The starting design is a 114-residue nanobody that sits with all three CDR loops against the ribonuclease P protein component of Clostridium acetobutylicum, covering part of a sheet and a neighbouring helix.

Target sequence: MKENRIRKNAEFRRVYRKGKSFSNRLLVLYVYKNYILKDINRIGISVSKKVGKSVVRSRVKRLIGESYRLNSSNLKKGHDFVIIARTACNGKRYSDIEDSIKNLFNKAGLVIYDEKNIT

Starting nanobody: QVQLVETGGGLVQPGGSLRLSCTASGFTDDAYKYTWYRQAPGKQRELVAVIVPVFGDTNYTDSVRGRFTISRDNTKNMVYLQMNSLKPEDTAVYYCNVGDSDSWGQGTQVTVSS

Here is the predicted structure of the unmutated complex.
Amino acid sequence: MKENRIRKNAEFRRVYRKGKSFSNRLLVLYVYKNYILKDINRIGISVSKKVGKSVVRSRVKRLIGESYRLNSSNLKKGHDFVIIARTACNGKRYSDIEDSIKNLFNKAGLVIYDEKNIT
Amino acid sequence: QVQLVETGGGLVQPGGSLRLSCTASGFTDDAYKYTWYRQAPGKQRELVAVIVPVFGDTNYTDSVRGRFTISRDNTKNMVYLQMNSLKPEDTAVYYCNVGDSDSWGQGTQVTVSS
């Protein structure tokens, strides 16, 4: 399963310029509603140079992408997201990143709770 | 929580300049969005300028583009708005905001009058 990525720089900039932000210790999440692409969500991931050198930033970006891919099926559709890794992400495990992402989507009110899953 | 203090406002003649400052306690991160807004009497608060330091990106409302410059100094936890070529229509109370917070400072009054 592969997540949808924002491909155009202008669409990426629109998300953080006009979107609403949510944050915790590890990450900042920007959310922009896409009135054209109503049936999917798309994501852009950025890792600040202050997080570390290229190898560290690549690892952090991969962990964010993987965590999003595995935890995005229950999100409300029709949004563009930008996630920015903060400096505290250096050295964090997958589980730390996963907890942070889940917290942010919950703060944003984007998690869908399906009553059938409770049975 | 973040407390915001805006300073640098005043009375200035048309064509003049002012530099507004925003001190924000309790943050030093370049991942947040920093914004300036303004509110003229009887009008709604409107966006003036935005900076997202991690991307080196700025944007402005059309009426101030080319005249105003937003910037941030990480070492001093300061956000600035340099306002050049001021016009009477720029008269307003100016506010800064960090991370789309619901917390607002008192603002700083800018009055452009001959």
């Amino acid at each position: 399963m592969k997540e949808n990525r924002i491909r155009k720089n202008a669409e990426f900039r629109r998300v953080y310029r006009k979107g609403k932000s949510f944050s915790n210790r590890l990450l900042v999440l920007y959310v922009y509603k896409n009135y054209i692409l109503k049936d999917i969500n798309r994501i852009g991931i950025s890792v600040s140079k202050k997080v570390g050198k290229s190898v560290v930033r690549s690892r952090v970006k991969r962990l964010i992408g993987e965590s999003y891919r595995l935890n995005s099926s229950n999100l409300k559709k029709g949004h563009d997201f930008v996630i920015i890794a903060r400096t505290a992400c250096n050295g964090k495990r997958y589980s730390d990143i996963e907890d942070s992402i889940k917290n942010l989507f919950n703060k944003a009110g984007l998690v869908i709770y399906d009553e059938k899953n409770i049975t | 929580q973040v407390q915001l203090v805006e300073t640098g406002g005043g009375l200035v003649q048309p064509g003049g300049s002012l530099r507004l400052s925003c001190t924000a306690s309790g943050f030093t991160d370049d991942a947040y969005k920093y914004t300036w807004y303004r509110q003229a009497p009887g009008k709604q608060r409107e966006l003036v300028a935005v900076i997202v330091p991690v991307f080196g990106d700025t944007n402005y409302t059309d009426s101030v583009r080319g005249r105003f410059t937003i910037s941030r100094d990480n070492t001093k936890n300061m956000v600035y708005l340099q306002m050049n070529s001021l016009k009477p229509e720029d008269t307003a109370v100016y506010y800064c905001n960090v991370g789309d917070s619901d917390s607002w400072g008192q603002g700083t009054q800018v009055t452009v009058s001959s």

All structures here are predicted, and each effect comes from comparing computed interfaces rather than from measurement. Residues are numbered sequentially along each chain, not by an antibody convention.

In CDR1, Asp29 and Asp30 form salt bridges with target Arg86 and Lys50, while Ala31 lies against the sheet. CDR2 brings Val52, Val54 and Phe55 to a largely hydrophobic patch where helix meets sheet. In CDR3, Gly99 and Asp100 hydrogen-bond to target Ser21. Every swap is made in the binder, on the best design so far, called the parent sequence.

The first design is Phe55→Trp, replacing a ring that rests against target Phe12, Tyr16, Ser46 and Ile84. The predicted outcome for binding, relative to the parent sequence, is a large loss. Tryptophan keeps the two aromatic partners on the helix but loses both on the sheet, which suggests that its larger ring fits poorly between them.

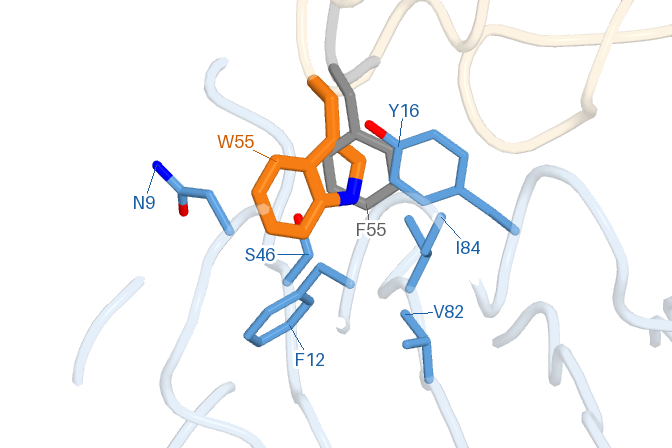
Phe55→Trp near target Phe12, Tyr16, Ser46 and Ile84, with the old side chain gray, the new one orange and target residues blue. Only one of the repeated predictions is pictured each time, with dashes for its possible hydrogen bonds; the text counts only contacts that most of the models share.

Asp57→Trp replaces a residue that touches target Tyr16 and forms a salt bridge with target Arg17. In modelled binding, this variant falls far short of the parent sequence. It cannot be placed reliably on the target, so its contacts are unknown. Trading a small, complementary charge for a bulky ring is a plausible cause.

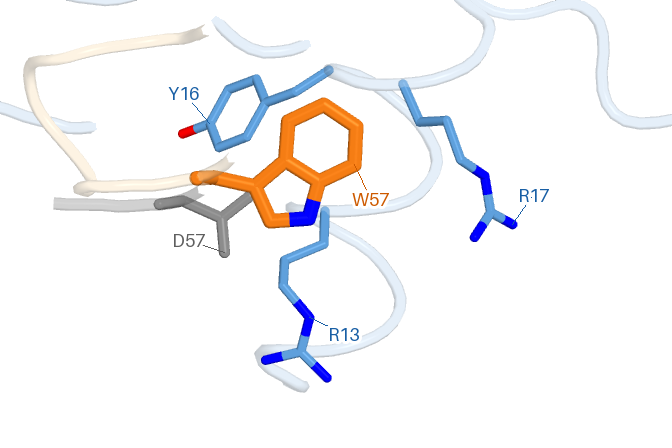
Asp57→Trp beside target Arg13, Tyr16 and Arg17.

Two swaps are made together, Asp29→Glu/Asp100→Thr, at the aspartates that bond to target Arg86 and Ser21, respectively. The computed result is a steep decline in binding. No dependable arrangement of the complex emerges. Either the longer acid or the removed charge could be responsible, and this design cannot separate them.

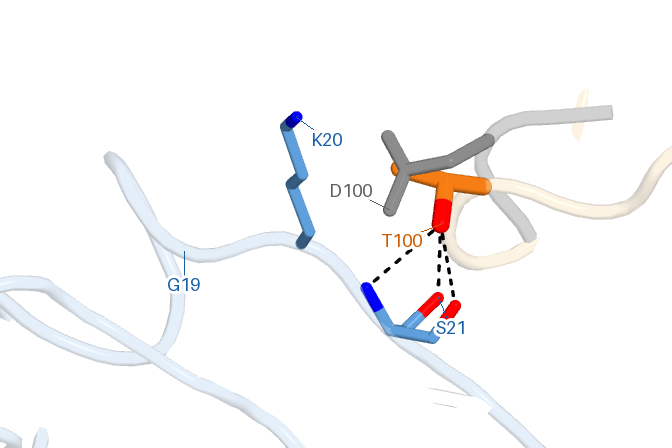
Asp100→Thr beside target Gly19, Lys20 and Ser21.

Tyr32→Phe removes the hydroxyl from a residue that lies against target Ser23 and Arg86 and hydrogen-bonds to the latter. Compared with the parent sequence, the predicted outcome is a gain in binding. Phenylalanine gives up the hydrogen bond, keeps both neighbours and adds target Val28, while binder Phe55 also reaches target Val82. A nonpolar side chain probably settles more readily on this part of the sheet. Phe32 is carried forward.

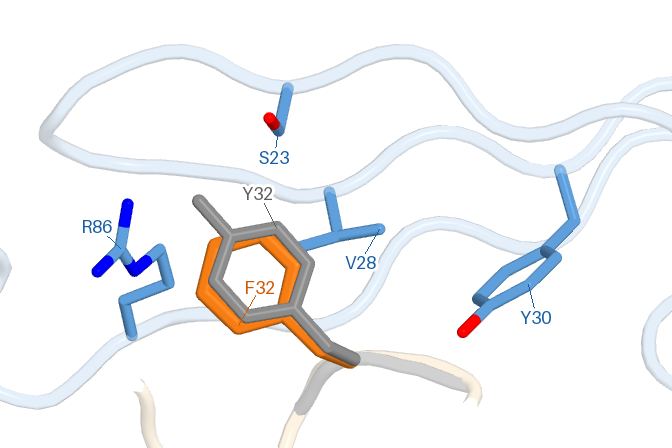
Tyr32→Phe among target Ser23, Val28, Tyr30 and Arg86.

Val54→Ile adds a carbon to a side chain touching target Ser48 and Ile84. The variant's expected binding roughly parallels that of the parent sequence. Isoleucine meets the same residues, so the extra carbon seems to find room but nothing useful to do. Valine stays.

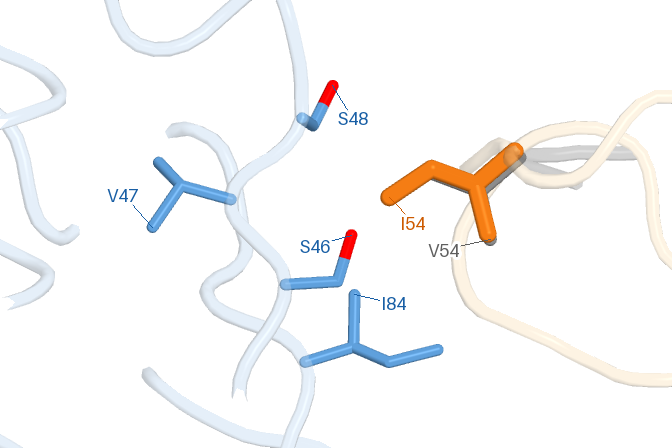
Val54→Ile near target Ser46, Val47, Ser48 and Ile84.

The next design carries Phe32→Leu/Thr58→Ile. Phe32 contacts target Ser23, Val28 and Arg86, and the backbone of Thr58 hydrogen-bonds to target Arg17. Predicted binding shows essentially no change. Leu32 retains only target Arg86, Ile58 merely grazes target Arg17, and the backbone hydrogen bonds from binder Ala31 and Lys33 to target Tyr30 disappear. The contacts do not explain why these losses cost so little. Neither swap is kept.

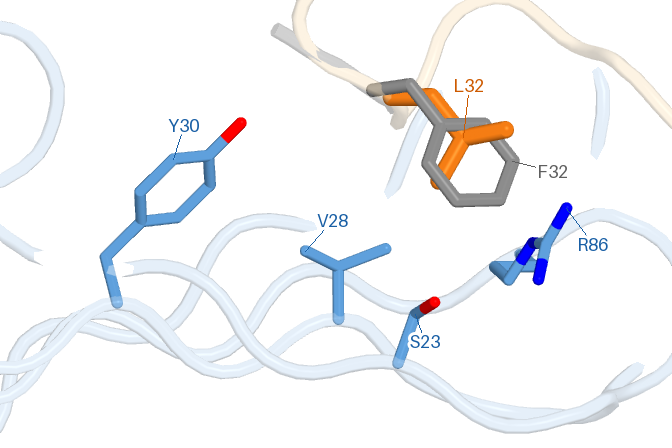
Phe32→Leu among target Ser23, Val28, Tyr30 and Arg86.

Ala31→Phe enlarges a residue that nestles against target Val28 and Ile84, its backbone bonded to target Tyr30. Set against the parent sequence, the computed outcome is a heavy loss of binding. The ring lies along target residues Ile84 to Thr87, the backbone bond is gone, and binder Val54 loses its packing. The site apparently has too little room for a ring while the loop stays close to the sheet.

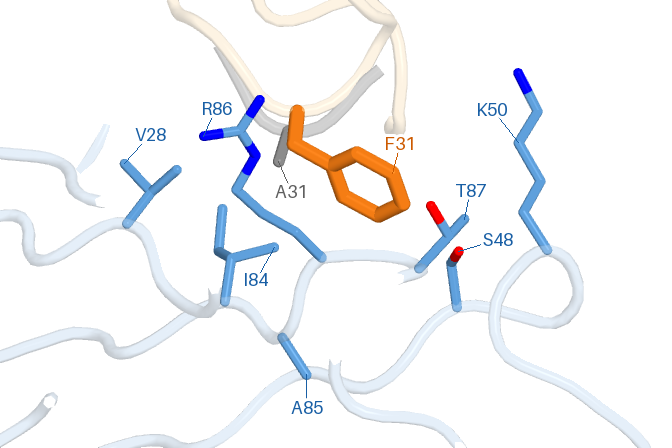
Ala31→Phe with target Val28, Ile84, Ala85, Arg86 and Thr87.

Lys33→Arg/Asn59→Glu alters two loops. Lys33 hydrogen-bonds to the target backbone at Tyr16 and Gly19, and meets target Tyr30 through both packing and a backbone bond; Asn59 touches target Arg17. This variant is predicted to outperform the parent sequence in binding. Both new residues keep the old contacts, so the cause is not evident. Arginine may offer better hydrogen-bond geometry, and glutamate may suit the positively charged helix, but neither can be credited alone. Both are carried forward.

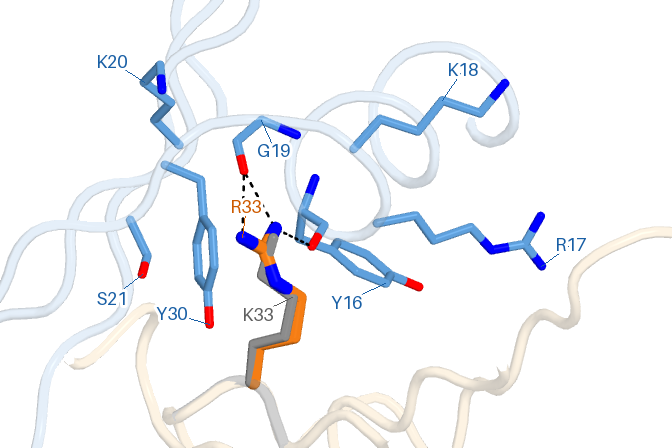
Lys33→Arg near target Tyr16, Arg17, Gly19 and Tyr30.

Val54→Ile is now made in this new background, where valine still touches target Ser48 and Ile84. The modelled effect on binding is negligible. Isoleucine again keeps the same partners, suggesting that the swaps elsewhere have opened no new surface to it. The parent sequence stands.

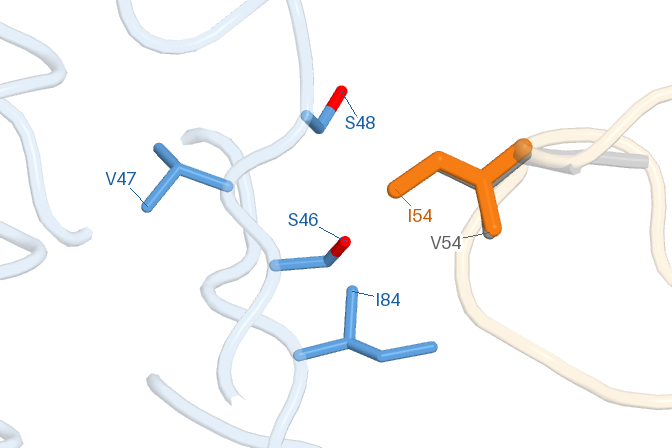
Val54→Ile beside target Ser46, Val47, Ser48 and Ile84.

Gly99→Met adds a side chain where the only contact is a hydrogen bond from the binder's backbone to target Ser21. With the parent sequence as the reference, the expected outcome is a gain in binding. Methionine preserves that bond and lies across target Ser21, Phe22 and Tyr30, although binder Val54 slips off target Ile84. The flexible, nonpolar chain probably helps by covering aromatic surface that glycine leaves unused. Met99 joins the parent sequence.

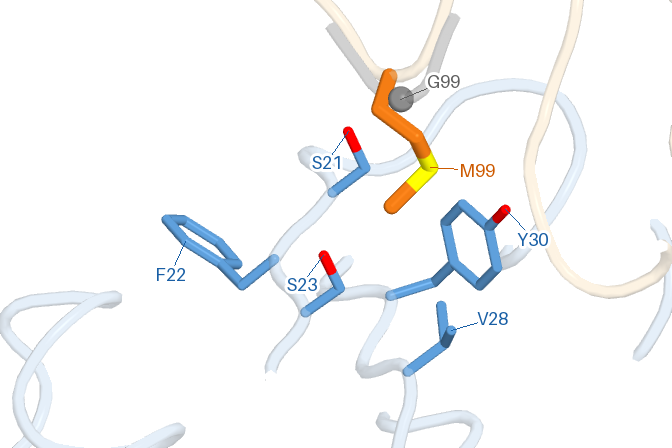
Gly99→Met with target Ser21, Phe22 and Tyr30.

Asp29→Glu, on its own, lengthens the acid that leans on target Arg86 and pairs with its charge. The variant's computed binding greatly underperforms that of the parent sequence. The salt bridge survives, but the close packing does not; binder Phe55 also loses target Phe12, and binder Met99 loses target Tyr30. The added length may nudge the whole nanobody. This swap could also account for the earlier paired result, leaving the effect of Asp100→Thr unknown.

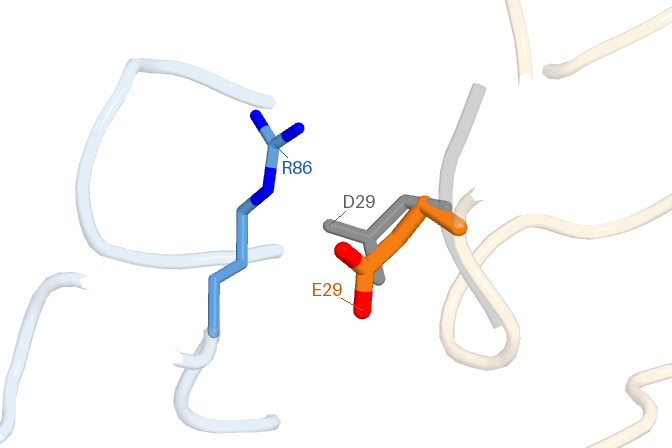
Asp29→Glu beside target Arg86.

Phe32→Lys puts a charge in place of the ring that contacts target Val28 and Arg86. Binding is predicted to decline sharply. The nanobody shifts, taking Lys32 to target Tyr16 and Ile84 and pulling binder Ala31 from its seat. A cation is probably unwelcome between a valine and an arginine, where uncharged tyrosine, phenylalanine and leucine are all accommodated.

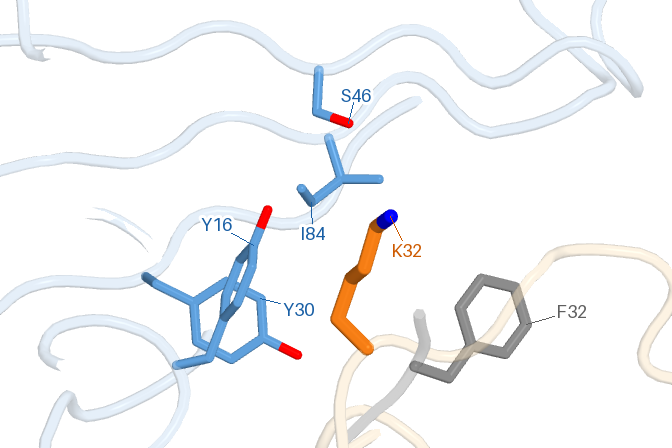
Phe32→Lys, with the old binder laid onto the new pose, near target Tyr16, Tyr30, Ser46 and Ile84.

Phe27→Leu/Phe55→Ile replaces two rings with branched aliphatic groups. Phe27 rests on target Arg86, and Phe55 spans target Phe12, Tyr16, Ser46 and Ile84. The modelled outcome, compared with the parent sequence, is a large loss of binding. Leu27 makes no lasting contact, and Ile55 reaches only target Tyr16. Lost packing at either site could be the cause.

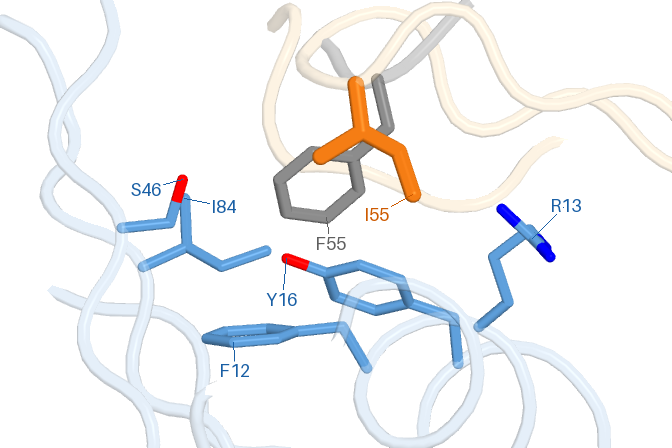
Phe55→Ile among target Phe12, Tyr16, Ser46 and Ile84.

Phe27→Leu alone removes the ring that meets target Arg86 while leaving binder Phe55 intact. In predicted binding, the variant trails far behind the parent sequence. Leucine again finds no steady partner, the nanobody moves, and binder Ala31 loses its hold on the sheet. This swap is thus sufficient for a large loss, perhaps because the ring both covers the arginine and supports the shape of CDR1.

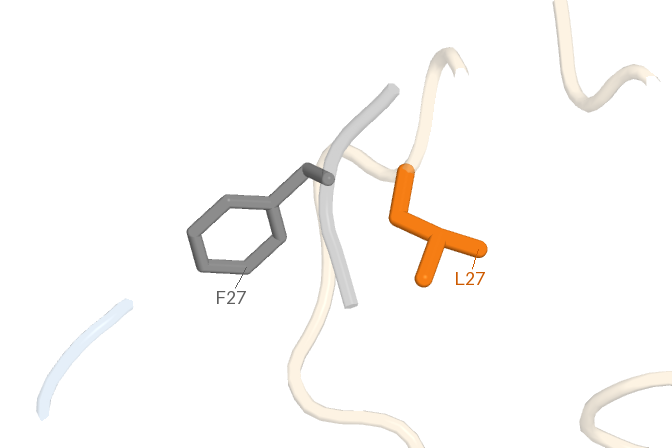
Phe27→Leu, with the old binder laid onto the new pose and no target residue close enough to draw.

Ala31→Arg introduces a long, charged side chain where a methyl group meets target Val28 and Ile84. The expected result is a severe decline in binding, and the nanobody's placement becomes uncertain. As with phenylalanine here, crowding is the likely reason, possibly compounded by repulsion from target Arg86.

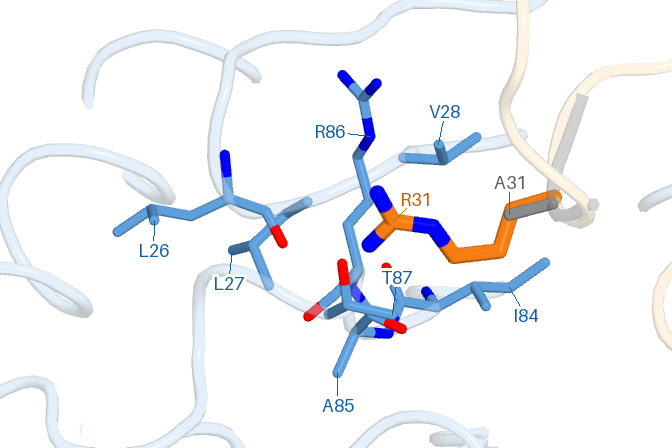
Ala31→Arg, with the variant laid onto the earlier design's pose, near target Val28, Ile84 and Arg86.

Phe55→Ser puts a small polar group in the space bordered by target Phe12, Tyr16, Ser46 and Ile84. Relative to the parent sequence, the computed outcome is a loss of binding. Serine only brushes target Tyr16, and binder Asp57 loses its salt bridge to target Arg17, though binder Glu59 gains one to target Arg13. Leaving the hydrophobic patch uncovered is the probable cost. The contacts do not settle why this drop is milder than the earlier one with tryptophan.

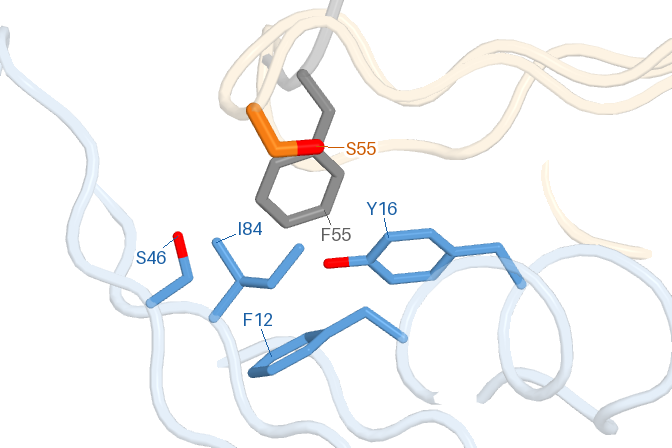
Phe55→Ser among target Phe12, Tyr16, Ser46 and Ile84.

Val54→Ile is made with Met99 present, where valine touches only target Ser48. The variant's modelled binding is about level with that of the parent sequence. Isoleucine restores the contact with target Ile84, which therefore seems to matter little from this position. Valine is retained.

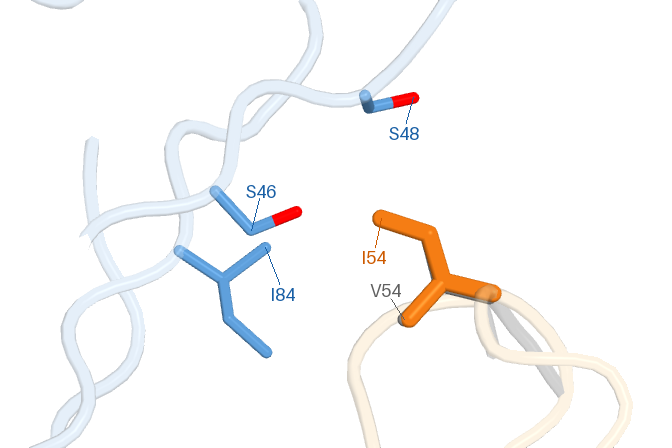
Val54→Ile near target Ser46, Ser48 and Ile84.

The best design overall carries Tyr32→Phe/Lys33→Arg/Asn59→Glu/Gly99→Met. It is predicted to bind far better than the starting nanobody, and its interface is modelled with confidence.

Final nanobody: QVQLVETGGGLVQPGGSLRLSCTASGFTDDAFRYTWYRQAPGKQRELVAVIVPVFGDTEYTDSVRGRFTISRDNTKNMVYLQMNSLKPEDTAVYYCNVMDSDSWGQGTQVTVSS

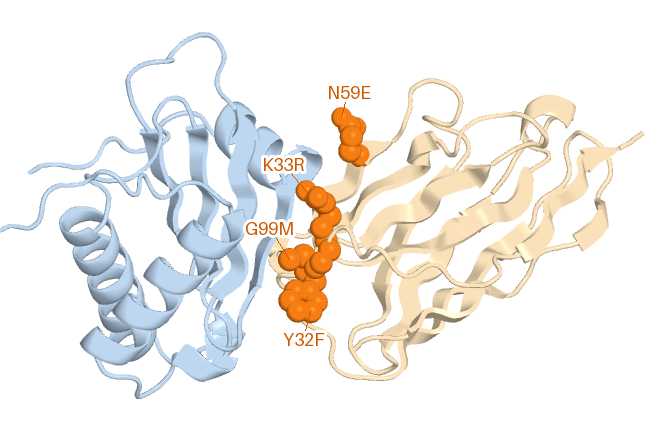
The whole final complex, with the target pale blue, the binder pale orange and the side chains that differ from the start as orange spheres.

Against this target, the predictions favor a closely fitted nonpolar centre bordered by acidic residues. Phe55 spans the gap between target Phe12 and Tyr16 on the helix and target Ile84 on the sheet. Small Ala31 lets the binder's backbone approach target Tyr30, and Met99 extends the covered surface to target Phe22. Around target Arg86, the preferred binder residues are Phe27, the short acid Asp29 and a nonpolar side chain at position 32, with phenylalanine the best supported.

At the border, the favored design keeps Asp30 paired with target Lys50, Asp57 with target Arg17 and Asp100 with target Ser21, although only Asp57 among these is varied alone. Arg33, which bonds to the target backbone, and Glu59, which forms a salt bridge with target Arg17 in the final complex, are favored as a pair. Position 54 accepts valine or isoleucine about equally. The predictions disfavor bulk at position 31, positive charge at 32, a longer acid at 29, a large ring in place of Asp57, and giving up phenylalanine at 27 or 55, even for another hydrophobic residue.